Scientist: The target is an anti-sigma factor antagonist from Mesoaciditogaceae: MEIRKNGNDSLAILKGELDAYQSIDFKKRMIEEAINATNKRILVDMTNLSYIDSAGLGALVSLLKRANEGSKEIRFFGMRNNVKKIFELTKLNMIFKIFDTYEEASA

The starting binder is a nanobody, numbered sequentially like the target: DVQLQESGGGLVQAGGSLRLSCAASGSSVSDMLMGWWRQAPGKEREFVARIYGGFPTSLADSVKGRFTISIDSAENTLALQMNRLKPEDTAVYYCFALEDGLYWGQGTQVTVSS

In silico complex, binder last:
Amino acid sequence: MEIRKNGNDSLAILKGELDAYQSIDFKKRMIEEAINATNKRILVDMTNLSYIDSAGLGALVSLLKRANEGSKEIRFFGMRNNVKKIFELTKLNMIFKIFDTYEEASA
Amino acid sequence: DVQLQESGGGLVQAGGSLRLSCAASGSSVSDMLMGWWRQAPGKEREFVARIYGGFPTSLADSVKGRFTISIDSAENTLALQMNRLKPEDTAVYYCFALEDGLYWGQGTQVTVSS
């Protein structure tokens, strides 16, 4: 995972898998480098995320709650169809701000 | 670890009401994304309702206007109020929680007779 600053945005670039092991580091870094940053908006690039399990979903839900508590906007983009299906089946798409592209998420 | 225990299932006539309860331990209900899924015989598990503090609740289209989901932080419980029950609501109802993983209760049977 790489985190970049772009204006008022923190951009977190995910790749590979988000499972129980990766979720521990993911949550720590997102809190320290994005939630606690001065930037008011967080963008999460999921374009290269190939796999997510229930621990990974929990990490994203926890992040969403942390961002909301800190009055930070968080947006997600680039979900592959398999990940997008999981969000639709679990109705997580109703509380997550999900976009197809960076251009749409950053508008 | 989060543990979930459902109660309140049973047999009810069509048009009746039932209230399911889910006692949680290991974490606060206000900190978890929680909800209910159900599974009818021979069918896949189906989403019913979800609640997460600070966000609007979500219900499946088939239960909107009939079911209400709520939490009680003081008792650390999740509830599902089911009104105007129909035979197609017959299923095992599972409490679920999502935090650092996905947790399920053992399920409680709801049977709606015509």

All structures and binding effects here are computed rather than measured, so they may be mistaken.

How does the swap L98H alter the binder's interaction with the target?

Colleague: The predicted interaction is greatly diminished. Leu98, in the binder's CDR3, rests against a target helix at Leu57, Gly58 and Val61. With histidine there, no reliable bound arrangement emerges. A polar ring probably suits this nonpolar patch poorly. The starting sequence remains the baseline.

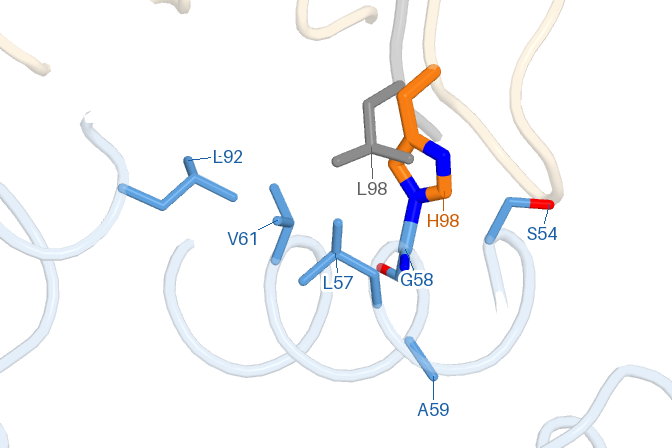
L98H is shown with the old side chain in gray, the new one in orange and target residues, including Leu57, Gly58 and Val61, in blue. Dashes in these pictures mark polar contacts in a single prediction; some don't hold up in repeat predictions, and the text doesn't count them.

Scientist: Relative to the baseline, would G53E/S58A, both in CDR2, raise or lower binding?

Colleague: Raise it, by a large predicted margin. Binder Gly53 has no consistent contact, while Glu53 just reaches target Lys65. Binder Ser58 only grazes target Lys91 and Met94, whereas Ala58 settles against Met94. Binder Phe55 also gains contact with Lys65. An acid near a lysine and a methyl group against a methionine both make chemical sense, but their contributions can't be separated. This design becomes the baseline.

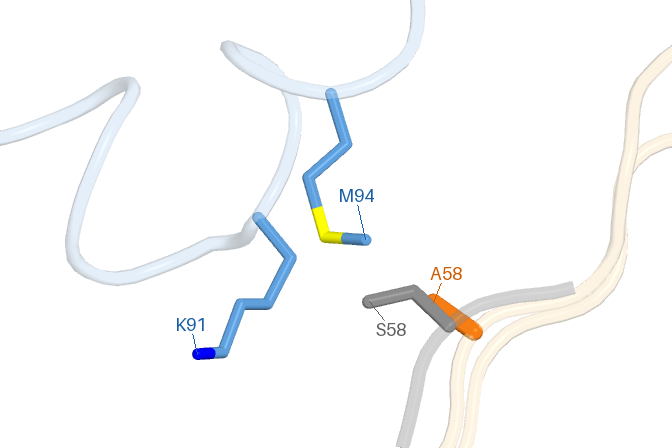
S58A is shown beside target Lys91 and Met94.

Scientist: Does R50D strengthen or weaken the complex?

Colleague: It is predicted to weaken it severely. Arg50 in CDR2 lies against target Ile95, while aspartate loses that contact and only brushes target Thr90 and Lys91. Its negative charge might seem a match for the lysine, but the side chain may be too short to replace arginine's packing. Arg50 stays.

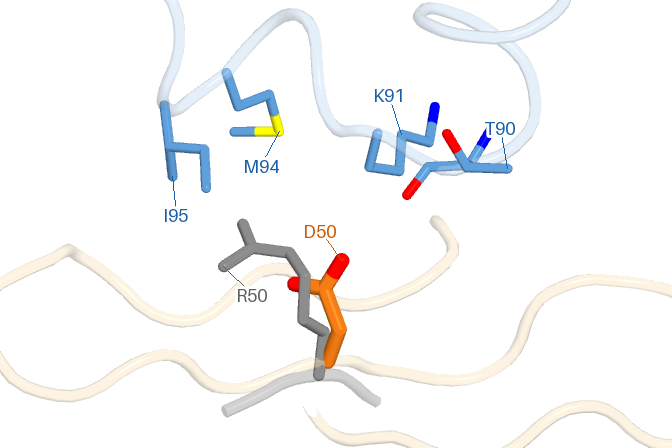
R50D is shown with target Thr90, Lys91, Met94 and Ile95.

Scientist: What does D100G do to the interaction?

Colleague: The modelled interaction is diminished. Asp100 in CDR3 hardly meets target Ala55, and glycine has only glancing contact with target Ser54, Ala55 and Gly58. These contacts don't explain the loss. The baseline keeps Asp100.

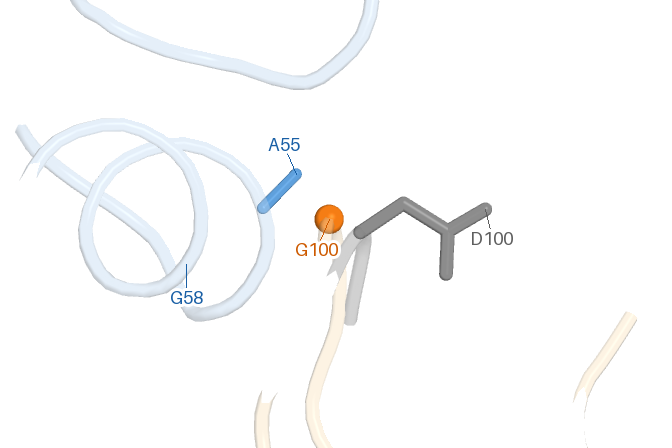
D100G is shown near target Ala55 and Gly58.

Scientist: Would F55E be expected to raise or lower binding?

Colleague: Lower it sharply, according to the prediction. Phe55 in CDR2 spreads across target Leu64, Lys65, Asn68 and Ile95, and the glutamate design has no dependable placement on the target. The likely cost is trading a broad hydrophobic ring for a charge that prefers water, even with a lysine nearby. Phe55 is retained.

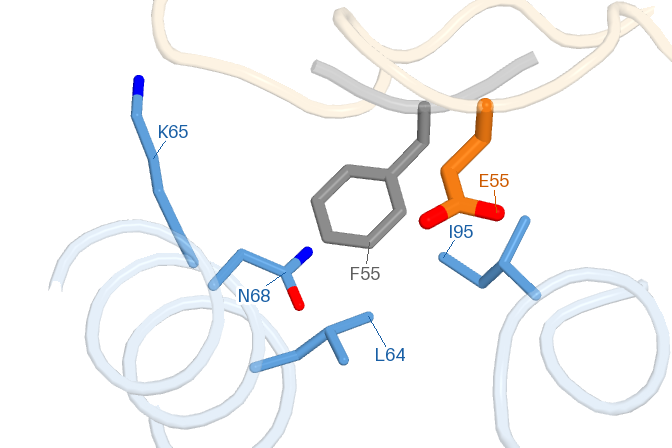
F55E is shown with target Leu64, Lys65, Asn68 and Ile95.

Scientist: Is the complex stronger or weaker with L98S?

Colleague: Much weaker, as modelled. Binder Leu98 covers target Leu57 and Gly58. Serine meets target Val61 instead, and binder Leu102 picks up Leu57. Glycine leaves an open spot on a helix surface, and serine is probably too small and polar to fill it as leucine does. The baseline is unchanged.

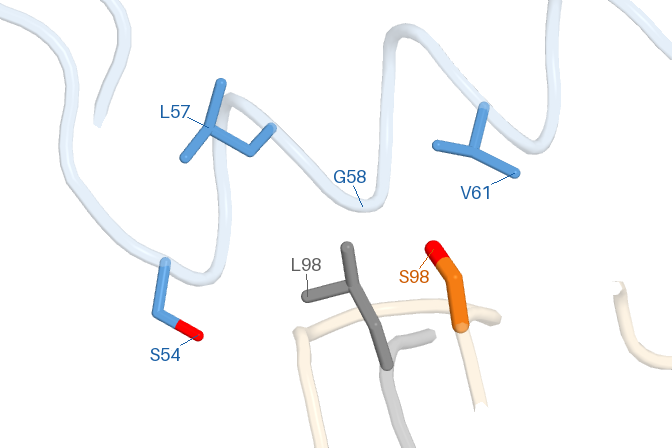
L98S is shown with target Ser54, Leu57, Gly58 and Val61.

Scientist: How does L33Q/Y52M change the interaction?

Colleague: It is predicted to be far poorer. Leu33 in CDR1 sits against target Val61, whereas glutamine only skims target Thr90, Lys91, Leu92 and Ile95. Tyr52 in CDR2 contacts target Val61 and Lys65 and hydrogen-bonds to the Val61 backbone. Methionine touches Val61 and Ile95 without that bond, and binder Leu98 gains Leu92. Disturbing the cover over Val61 may be the problem, but either swap could be responsible. Neither is kept.

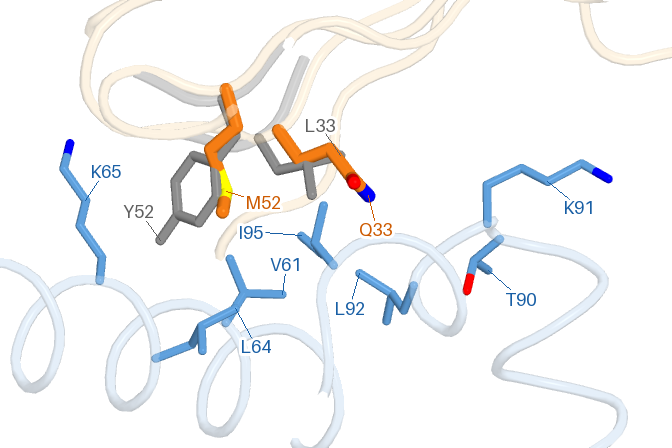
L33Q/Y52M is shown with target residues including Val61, Lys65, Leu92 and Ile95.

Scientist: Against the baseline, should G101R raise or lower binding?

Colleague: It is expected to raise it. At this CDR3 position, glycine and arginine alike only graze target Ser54 and Ala55. Elsewhere, binder framework Asp61 gains a salt bridge with target Lys91, although binder Lys64 also brings a like charge close to that lysine. The local contacts don't account for the gain, which may be indirect. Arg101 joins the baseline.

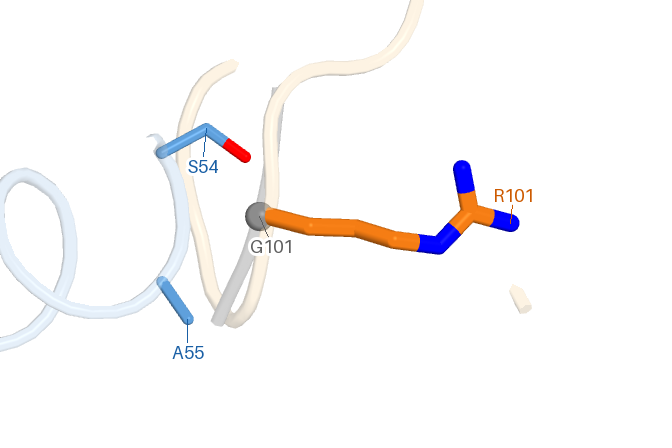
G101R is shown near target Ser54 and Ala55.

Scientist: Does F55V strengthen or weaken the complex?

Colleague: It weakens the predicted complex. The binder adopts a different pose, with Val55 against target Val61 and Ile95, where Phe55 spans target Leu64, Lys65, Asn68 and Ile95. Valine is hydrophobic too, which suggests that the ring's size and reach also matter. Phe55 stays.

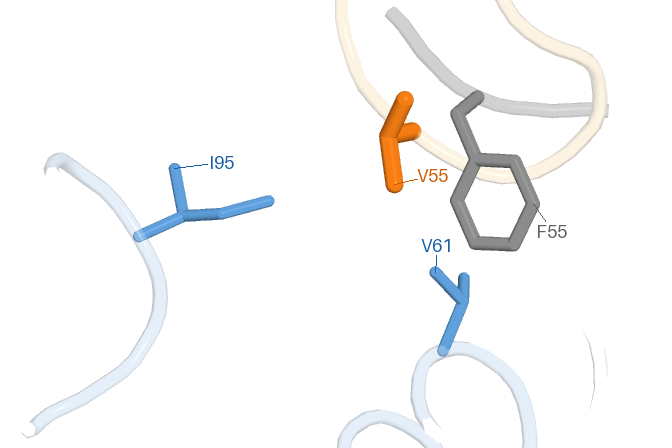
F55V is shown with target Val61 and Ile95, the old binder laid onto the new pose.

Scientist: What effect does Y52L have on the interaction?

Colleague: The computed interaction is enhanced. Binder Leu52 keeps tyrosine's contacts with target Val61 and Lys65 while giving up the hydrogen bond to the Val61 backbone. Binder Leu98 also gains target Ser54. The bond appears dispensable, perhaps because a compact nonpolar side chain fits well against valine and the hydrocarbon stem of lysine. Leu52 is carried forward.

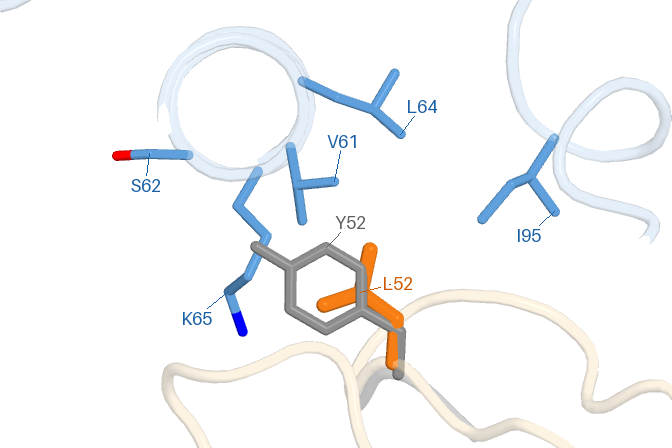
Y52L is shown with target residues including Val61, Leu64 and Lys65.

Scientist: Would binding rise or fall with F55T/L102Y?

Colleague: It is predicted to fall steeply. Binder Thr55 keeps only target Ile95 from the ring's contacts, and binder Leu52 loses target Lys65. In CDR3, Leu102 has a backbone hydrogen bond to target Ser54, while Tyr102 simply leans on that serine. Losing the ring fits the other results at binder position 55, though L102Y may contribute too. Both swaps are dropped.

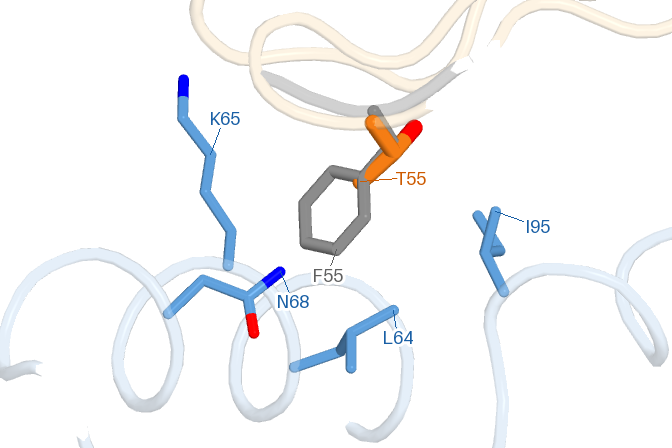
F55T is shown with target Leu64, Lys65, Asn68 and Ile95.

Scientist: Does E53G/L98F make the complex stronger or weaker?

Colleague: Far weaker, in the prediction. Binder Gly53 gives up glutamate's light touch on target Lys65. Binder Phe98 keeps target Ser54 and Leu57, loses Gly58 and adds Ile52, Asp53 and Ile86, and the pose shifts.

New hydrogen bonds join the binder's Asp31 backbone to target Ser54, and binder Trp37 to the target's Leu89 backbone. But binder Leu33 moves from target Val61 to Thr90, binder Phe47 leaves Thr90, and binder Ser30 loses its backbone bond to Lys65. The bulkier ring may push the binder out of place, although removing Glu53 could also matter. The baseline stands.

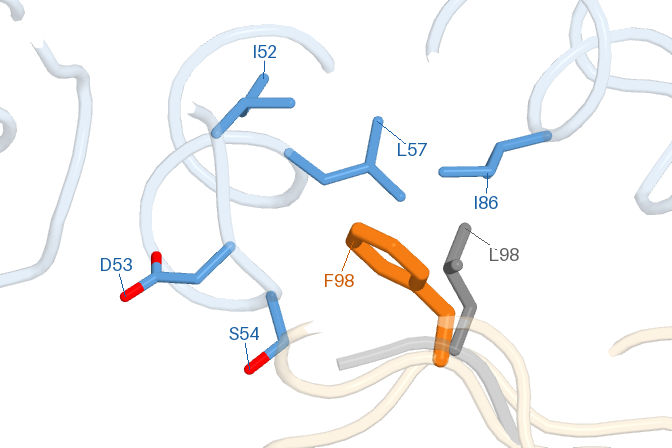
L98F is shown with target Ile52, Asp53, Ser54, Leu57 and Ile86, the old binder laid onto the new pose.

Scientist: How does D100V alter the interaction?

Colleague: It diminishes the predicted interaction. Binder Asp100 and Val100 both make only marginal contact with target Ala55, so the contacts again offer no explanation. Since glycine also does worse, aspartate may help the loop's shape or suit its exposure to water. Asp100 stays.

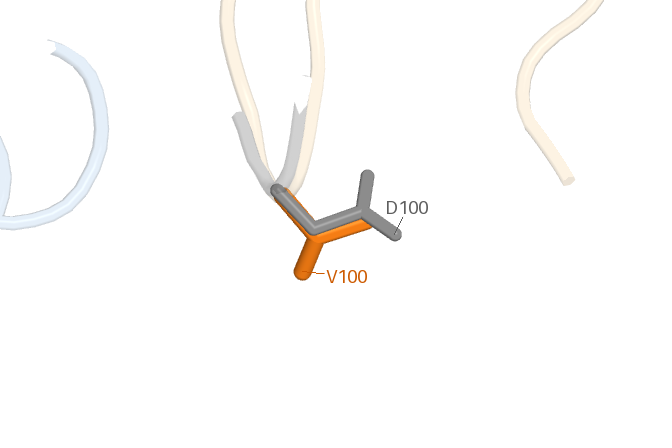
D100V is shown with no target residue close enough to be drawn.

Scientist: Would S30N raise or lower binding relative to the baseline?

Colleague: Neither; expected binding is about the same. This CDR1 residue hydrogen-bonds to target Lys65 through its backbone, which serine and asparagine can both do. Binder Glu53 gains a salt bridge with Lys65, without a clear overall benefit. The baseline keeps Ser30.

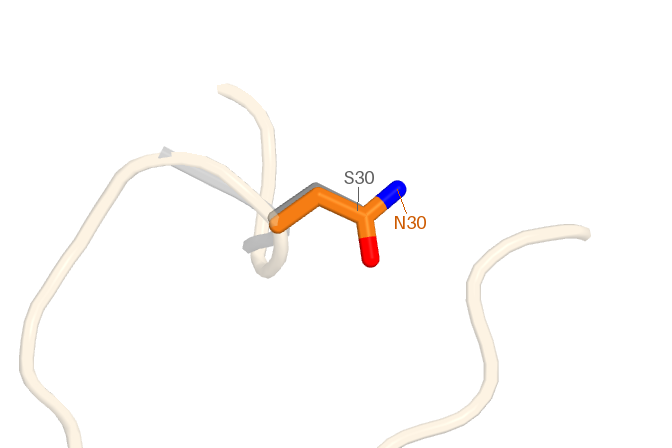
S30N is shown with no target residue near enough to appear.

Scientist: Does G54A/R101K strengthen or weaken the complex?

Colleague: It does neither to any clear degree, as modelled. At position 54 in CDR2, glycine and alanine both just brush target Asn68. Binder Lys101, like arginine, only skims target Ser54 and Ala55. These are conservative swaps at the edge of the interface, which probably explains the tolerance. Neither is adopted.

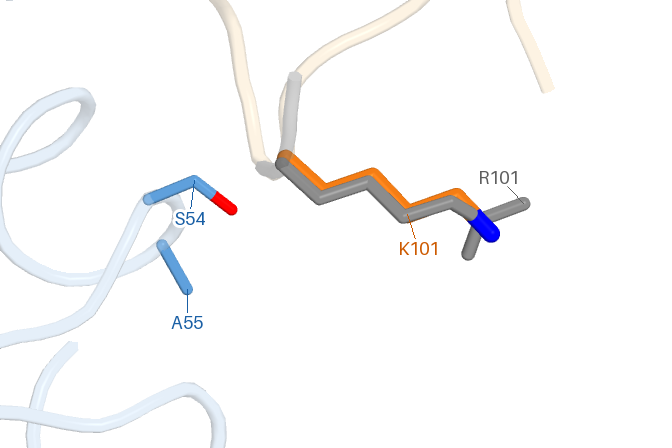
R101K is shown near target Ser54 and Ala55.

Scientist: What does R50K do to the interaction?

Colleague: The predicted interaction is greatly diminished. In this baseline, binder Arg50 hydrogen-bonds to the backbones of target Thr90 and Lys91 and lies against Leu92 and Ile95. Lysine bonds to and packs against Lys91 alone. Binder Phe47 also loses Thr90, binder Ala58 loses Lys91, and binder Asp61 loses its salt bridge. Positive charge seems insufficient: arginine's broad guanidinium group can bridge neighboring backbone oxygens and may steady the surrounding contacts. Arg50 stays.

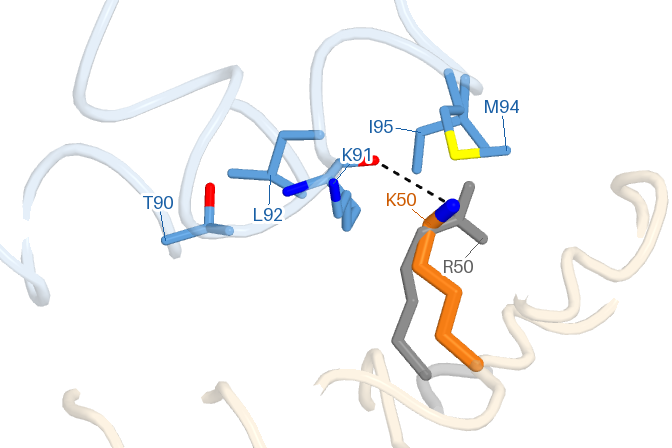
R50K is shown with target Thr90, Lys91, Leu92, Met94 and Ile95.

Scientist: Which design is best overall?

Colleague: The one carrying Y52L/G53E/S58A/G101R. It is predicted to bind far better than the start, and its interface is modelled with confidence. Its sequence is: DVQLQESGGGLVQAGGSLRLSCAASGSSVSDMLMGWWRQAPGKEREFVARILEGFPTALADSVKGRFTISIDSAENTLALQMNRLKPEDTAVYYCFALEDRLYWGQGTQVTVSS

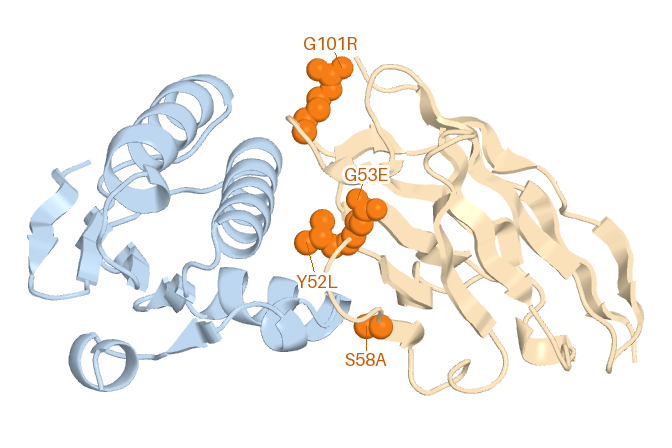
The whole final complex is shown with the target in pale blue, the binder in pale orange and the side chains that differ from the start as orange spheres.

Scientist: So what does this target want from a binder?

Colleague: The predictions favor well-fitted nonpolar side chains on its helices. Binder Leu98 covers target Leu57 and Gly58, binder Leu33 and Leu52 meet target Val61, and the binder's Phe55 ring spans target Leu64, Lys65, Asn68 and Ile95.

Around the target's Lys91 loop, they favor arginine at binder position 50 to bond with the backbone. Binder Ala58, the Leu59 backbone and the Asp61 charge also engage Lys91, while framework Trp37 and Phe47 rest on target Leu89 and Thr90. At the binder's rim, they favor Asp100 and a positive residue at 101, for unclear reasons. Glu53 and Ala58 are supported only as a pair, and binder positions 30 and 54 appear to tolerate mild changes.

The predictions argue against polar side chains at binder position 98, smaller or charged replacements for Phe55, and exchanging Arg50 even for lysine. Extra bulk at 98 and a polar residue at 33 also look unfavorable, though each appears only alongside another swap.